# An antibody Fv against a nuclear transport factor 2 family protein

The binder covered the N-terminal helix of the target, a nuclear transport factor 2 family protein from Burkholderiaceae, together with a neighboring loop and nearby stretches of strand and helix.

Target sequence: MEDHLLILHLLQDYLDALHKGDATSLSEVFDADAAVIGMVRGEAVHKPVATYLDGVANRKSPQALGEPYRMQILSVQVVGHIASANVHVPLLGNNYYNFLSLRKRDGRWWIVNKLYAHVDT

Starting Fv: VH: EVQLLESGGGLVQPGGSLRLSCAVSGITVNNLALNWVRQAPGKGLEWIGIIASEELINYATWAKGRFTISRDNSKNTVYLQMNSLRAEDTAVYYCARLRLHREGGAALTLWGQGTLVTVSS VL: DIQMTQSPSSVSASVGDRVTITCQSSPSISSLGLSWYQQKPGKAPKLLIYEASTLQSGVPSRFSGSGSGTDFTLTISSLQPEDFATYYCGGFDISRILYTFGGGTKVEIK

This is the structural model for those sequences.
Amino acid sequence: MEDHLLILHLLQDYLDALHKGDATSLSEVFDADAAVIGMVRGEAVHKPVATYLDGVANRKSPQALGEPYRMQILSVQVVGHIASANVHVPLLGNNYYNFLSLRKRDGRWWIVNKLYAHVDT
Amino acid sequence: EVQLLESGGGLVQPGGSLRLSCAVSGITVNNLALNWVRQAPGKGLEWIGIIASEELINYATWAKGRFTISRDNSKNTVYLQMNSLRAEDTAVYYCARLRLHREGGAALTLWGQGTLVTVSS
Amino acid sequence: DIQMTQSPSSVSASVGDRVTITCQSSPSISSLGLSWYQQKPGKAPKLLIYEASTLQSGVPSRFSGSGSGTDFTLTISSLQPEDFATYYCGGFDISRILYTFGGGTKVEIK
């Protein structure tokens, strides 16, 4: 129960940082060795989290563009020291879904993988 | 800016039922840990329960069985269903956001203005 | 499950006085889950202090919080006219997902 609530708040921080384009806050929820893997409009993406964070820092954020906040936590499943989360991330003209893998290390949860795709509507 | 707005209060007879709403703006409701808190006239604050996800709902012992918290993500709203109402349920009902930091720190950081429920013949 | 016993239930004090309000939990709680709220008549509560001792943004420095385990204290170092209010402690038990308020302390200014 405690871990479920901790992960929900980690995800709130993740989504808030995405909306604000706050790469510093994003870096605090990702494992340094995390991977970001996905497909955006036919283009495959595979990059280390550090490269992903640079991209966030160098773009106009959804908040700066006046986008409404429409991101949603869909589900969280916790099994011992590992977890998975599904989030809906419509932002910057894309309809993203994220499948996040998380691990607990030294009492703290970390995103260790982000698998995502744009889904046409 | 995140805002909470309670509604649905009013006069109800003993034994009746009432559903209160907490409308959320500025963020999606399924990303929040929302609480119901009540305050009888001239009395202190009394915590009723929390919803953080469909899998994470909890209540004060005295509220179990008569009060049910739910949410509707499509309406960005949390509900408090109150059944078998009694005179002592007369109170202002608040919704409040719990913020939890990753170390486990917690506080009710944002409150609505409240809605009055009067249980009287 | 958690009981929060707050004292005194009321206090009358003059502007400039030091006011101390205490809150005892049974069982003990993490100071990370301990908060203090101010409520003025007809208004919703307002967070003053979280994590037992950290001031919320915009709260005057005359407010301070301390304590751990079972005993927690809110101090107003020099009472001001605008500090007339009722004060509540609140405790969160993250392991059980339970929240509890103390009974409140009404601060009256003479």

All structures were computed rather than measured, and every statement about binding is a prediction drawn from the modeled interface. Binder residues carry a VH or VL prefix and are numbered sequentially along each chain, not by an antibody scheme.

At the start, CDR-H1 lay along target Y69 to I73. CDR-H2 and CDR-L3 surrounded the beginning of the helix near target L5, while CDR-H3 reached target H9, D13 and R108. Each variant was made from, and compared with, the current lead, initially the starting Fv.

## The middle of the helix and the adjoining loop

VH A33S with VL S95K was predicted to stabilize the complex. VH A33 had only grazed target L5, H9 and Q12, whereas serine added a hydroxyl that hydrogen-bonded to H9. VL K95, like the serine before it, made little contact with target E2. The new bond was the likelier source of the gain, although neither substitution was tested alone. This variant became the current lead.

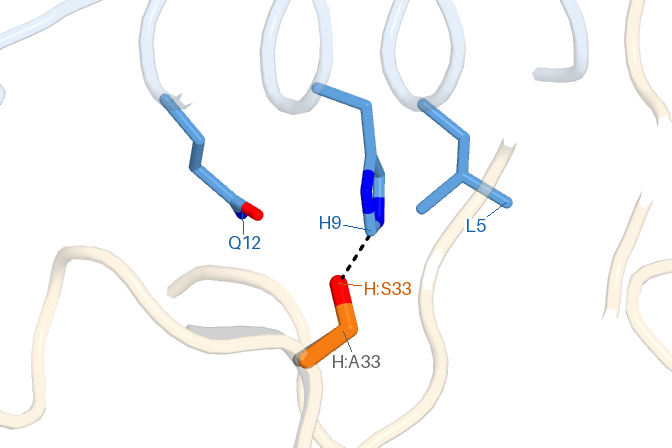
VH A33S beside target L5, H9 and Q12, with the old side chain in gray, the new one in orange and target residues in blue. Only one of the repeated predictions is pictured each time, with dashes for its possible hydrogen bonds; a bond that most other predictions lack is treated as absent in the text.

VH N31G/L56F was computed to be unfavorable. VH N31 had hydrogen-bonded to target Q12, Y69 and the backbone of M71 and I73, and glycine kept none of these bonds. At VH 56, phenylalanine lay against target M1 and H4 instead of H4 and L5. Losing an amide that paired with exposed backbone was a plausible cost, and the current lead was retained.

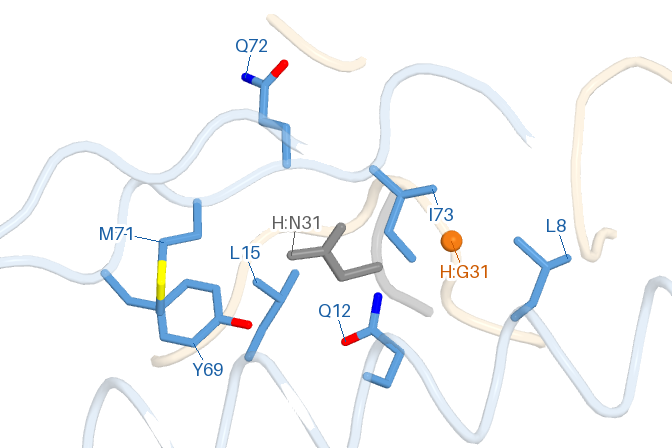
VH N31G among target Q12, Y69, M71 and I73.

The combination of VH T28F and VL G33A/L98P was predicted to be advantageous. VH F28 gave up threonine's hydrogen bond to the target M71 backbone but still rested against R70 and Q72, where a ring offers a broader surface. Neither VL position contacted the target steadily, before or after. VH N30 and VH R97 gained hydrogen bonds to target Q72 and Q12, respectively, while VH N31 lost its bond to Y69. No single substitution could be credited, and all were carried forward.

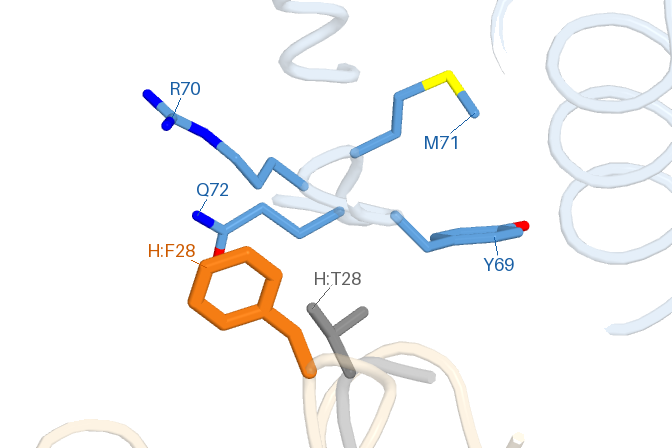
VH T28F next to target Y69, R70, M71 and Q72.

## CDR-H3 and the edge of the site

VH N31F/S53R/R102V was predicted to be severely damaging. The variant could not be placed reliably on the target, so its contacts were unknown. In the current lead, VH N31 bonded to the backbone of target M71 and I73, VH S53 to target H4, and VH R102 to the target E28 backbone. Phenylalanine and valine side chains cannot make such bonds, and arginine may have been too large for the serine's place.

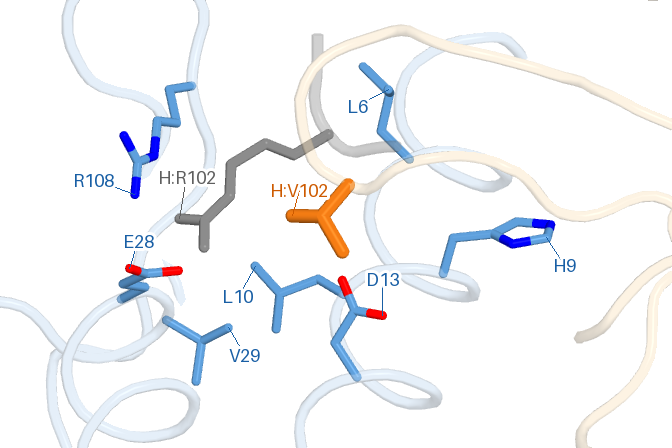
VH R102V, with the variant laid onto the earlier design's pose, near target E28, V29 and R108.

VH S53T/L98M/R102N was predicted to destabilize the complex. VH T53 lost the hydrogen bond to target H4 despite keeping a hydroxyl, and VH M98 lost leucine's marginal contact with target H9. VH N102 had no steady contact where arginine had reached target E28 and R108, which suggested that asparagine was too short. The variant was dropped.

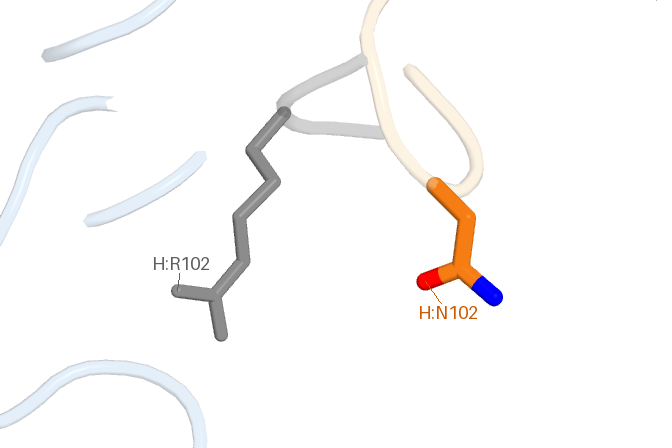
VH R102N, with the old binder laid onto the new pose and no target residue close enough to draw.

VH G104R with VL Y99F was computed to be favorable. Neither position had a steady target contact in either form, so direct contacts did not explain the result. Elsewhere, VH R99 gained a hydrogen bond to target Q12 and VH H101 gained one to target D13, while VH L100 lost contact with target L6. An indirect adjustment of CDR-H3 was one possible cause. Both substitutions entered the current lead.

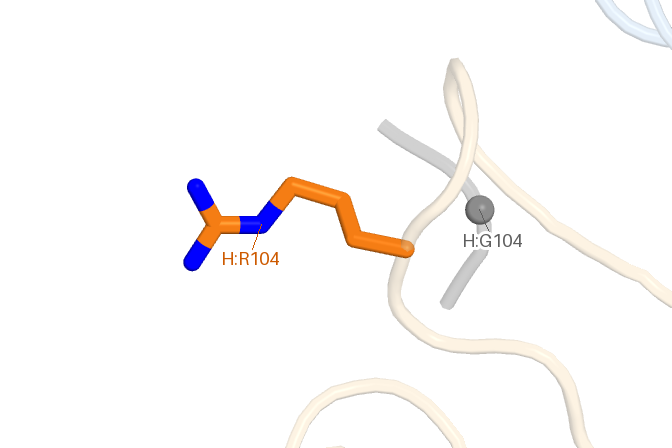
VH G104R, with the old binder laid onto the new pose and no target residue within drawing distance.

## CDR-H1 along the loop and strand

VH F28Y/R97H was predicted to be damaging. Tyrosine covered target R70 and Q72 much as phenylalanine had. The shorter VH H97, however, lost arginine's hydrogen bond to target Q12, and VH R99 lost its own bond to that residue. VL F92 also came away from target L5. These losses pointed tentatively to the histidine, and neither substitution was kept.

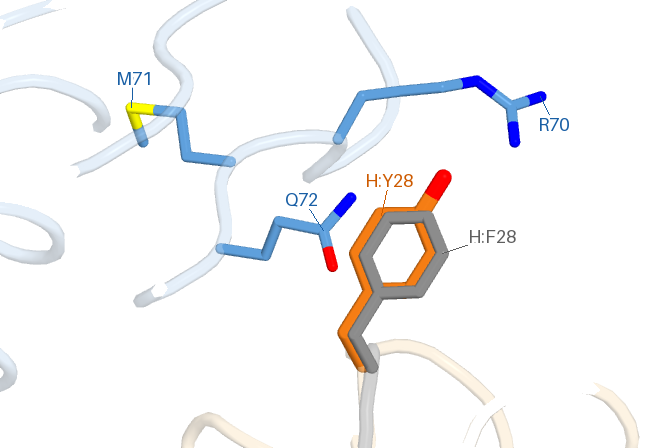
VH F28Y beside target R70, M71 and Q72.

VH N30L with VL I97Q was predicted to destabilize the complex greatly. Leucine could not reproduce the hydrogen bonds from VH N30 to target Q72 and the I73 backbone. VL Q97 left the nonpolar patch of target M1 and L5 that isoleucine had covered, and VL F92 lost L5 too. Each substitution appeared to mismatch the polarity of the surface it faced.

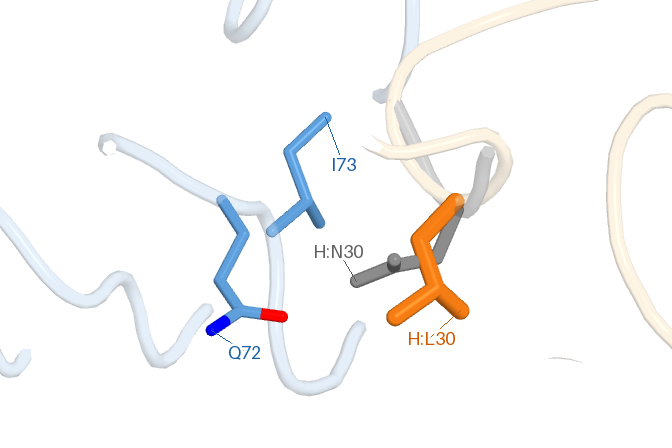
VH N30L near target Q72 and I73.

Pairing VH N31T with VL K95F was computed to be strongly unfavorable. Threonine kept the bonds to target Q12 and the I73 backbone but not the bond to the M71 backbone. VL F95 settled against target E2, while VL F92 and VL I97 both lost target L5 and VH H101 lost target D13. Glycine at VH 31 had removed more bonds in a variant with a smaller penalty, so the disturbance around target L5 may have mattered considerably here.

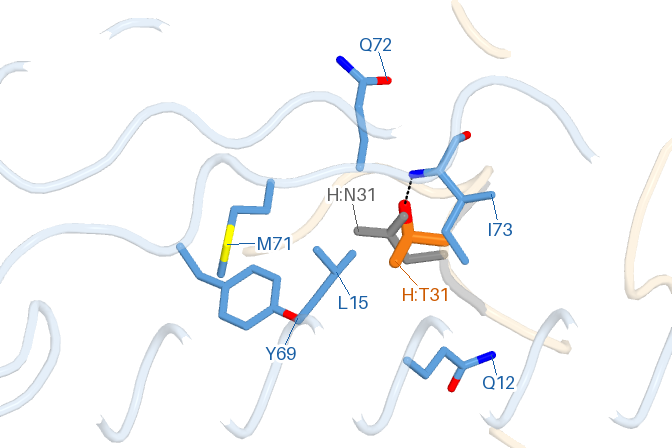
VH N31T with target Q12, M71, Q72 and I73.

VH F28H/L56Q/R102K was predicted to destabilize the complex. Each new side chain found a polar partner: VH H28 bonded to the target R70 backbone, VH Q56 bonded to the target M1 backbone, and VH K102 formed a salt bridge with target E28. In exchange, arginine's bonds to the backbone of target E28 and W109 disappeared, as did those from VH R99 to target Q12 and VH H101 to target D13. VH 56 and VL F92 also left target L5. The new contacts apparently did not repay these losses, and the current lead stood.

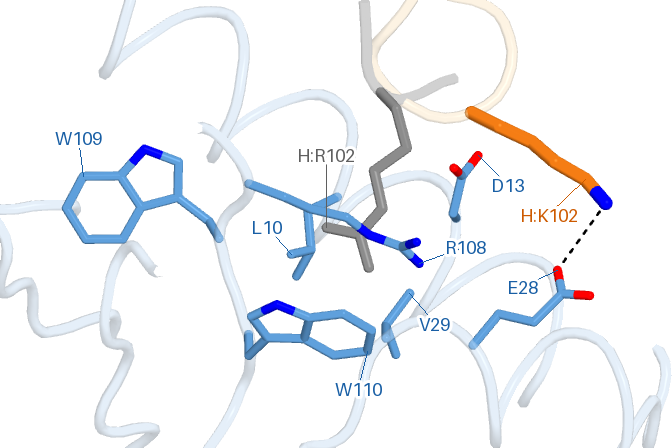
VH R102K among target E28, V29, R108 and W109.

## The nonpolar and polar patches of the helix

VH H101G with VL I94L was predicted to be damaging. Glycine removed the hydrogen bond to target D13. VL L94 stayed against target E2 and L6 but no longer covered L5, perhaps because leucine branches farther from the backbone than isoleucine. A new contact between VH R104 and target L6 did not appear to compensate.

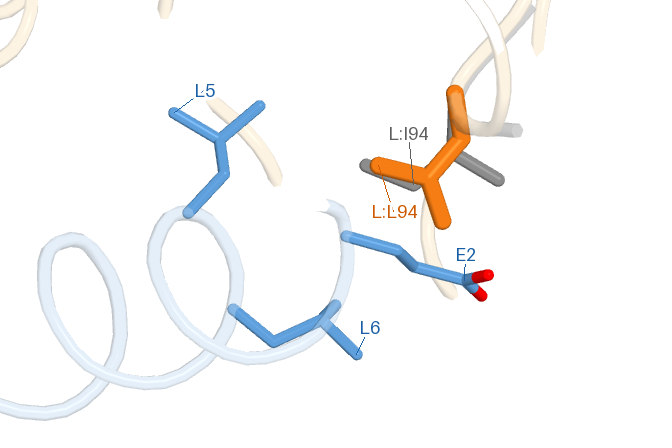
VL I94L next to target E2, L5 and L6.

For VH L100V with VL I97L, the computed effect was highly unfavorable. Valine kept leucine's contact with target H9, added one with L5 and bonded to H9 through its backbone. VL L97, however, lost target M1 and L5, and VL F92 also lost L5. VH H101 and VH R102 gave up bonds to target D13 and the W109 backbone, respectively. Both substitutions preserved hydrophobicity, so side-chain shape probably mattered.

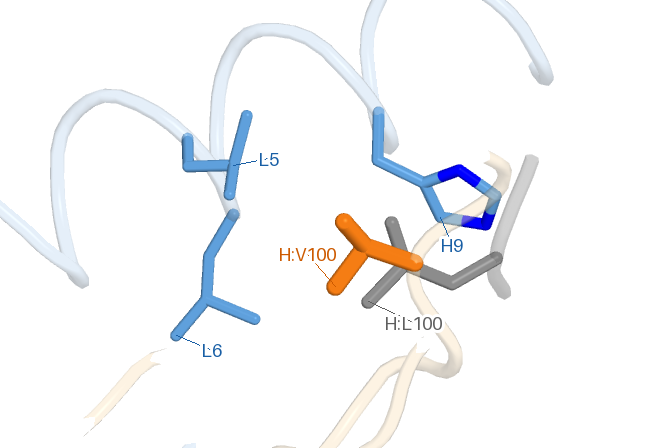
VH L100V beside target L5, L6 and H9.

VH E55Q/L56S/H101L was predicted to be very damaging. VH 55 remained peripheral, only brushing the target near H4. VH S56 contacted target M1 and H4 but not L5, and VH L101 could not hydrogen-bond to target D13. Losses extended to VH I27, VH S33 and VH R97, which released target Y69, H9 and Q12, respectively. This wider loosening may have accounted for the size of the penalty.

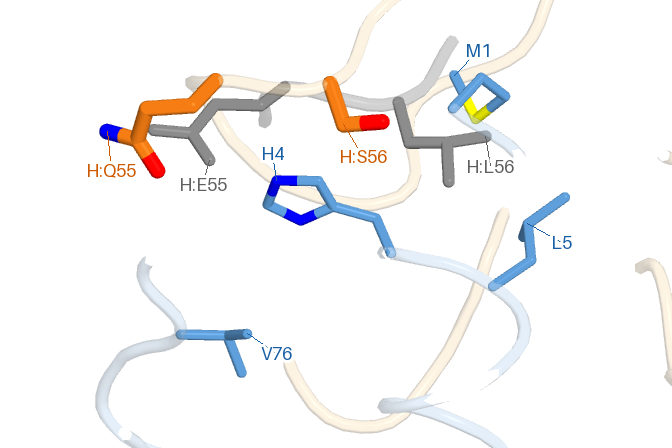
VH E55Q/L56S near target M1, H4, L5 and V76.

VH L56V/R99G was computed to be unfavorable. Valine preserved the contacts with target H4 and L5 and added L8. Glycine erased the salt bridges from VH R99 to target D13 and D16, along with its hydrogen bonds to H9 and Q12. Removing a positive charge from this acidic patch seemed the likelier cause, although VH R97 also lost target Q12, and VL F92 and VL I97 lost target L5. The current lead was unchanged.

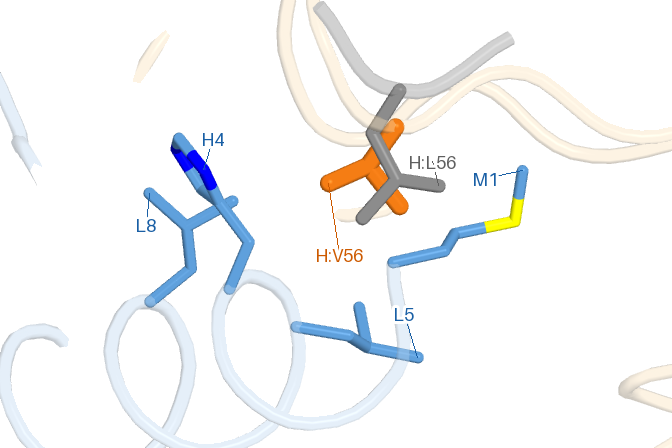
VH L56V with target M1, H4, L5 and L8.

## The whole interface

The best design carried VH T28F/A33S/G104R and VL G33A/S95K/L98P/Y99F. Together these were predicted to stabilize the complex greatly relative to the start, and the interface was modeled with confidence.

Final Fv: VH: EVQLLESGGGLVQPGGSLRLSCAVSGIFVNNLSLNWVRQAPGKGLEWIGIIASEELINYATWAKGRFTISRDNSKNTVYLQMNSLRAEDTAVYYCARLRLHRERGAALTLWGQGTLVTVSS VL: DIQMTQSPSSVSASVGDRVTITCQSSPSISSLALSWYQQKPGKAPKLLIYEASTLQSGVPSRFSGSGSGTDFTLTISSLQPEDFATYYCGGFDIKRIPFTFGGGTKVEIK

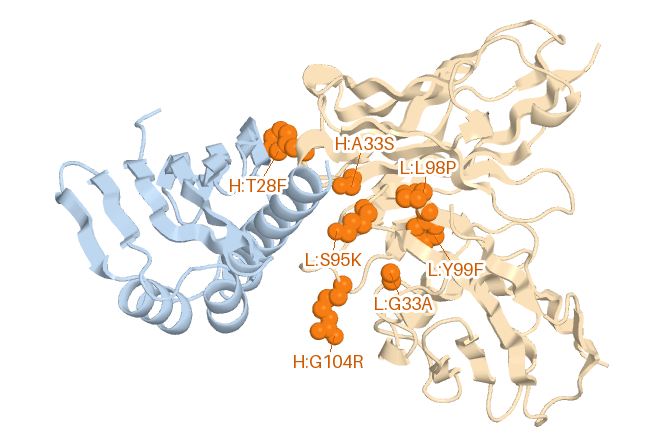
The final complex, with the target in pale blue, the binder in pale orange and side chains that differ from the start as orange spheres.

Substitutions always came in groups, so preferences at single positions remained inferences. At the beginning of the helix, the predictions favored closely fitted nonpolar side chains around target L5: VH L56, VL F92, VL I94 and VL I97. Farther along, they favored polar partners, with a small hydroxyl at VH 33 for target H9, arginines at VH 97 and VH 99 for target Q12 and the acidic D13 and D16, and histidine at VH 101 for D13.

On either side of the helix, the predictions favored hydrogen bonds to exposed target backbone, from VH N30 and VH N31 around target M71 to I73 and from the long VH R102 to target E28 and W109. A phenylalanine at VH 28 suited the surface of target R70 and Q72. The changes to avoid, by these predictions, were shortening the polar side chains or making them nonpolar, and uncovering target L5, even through a swap as mild as isoleucine to leucine.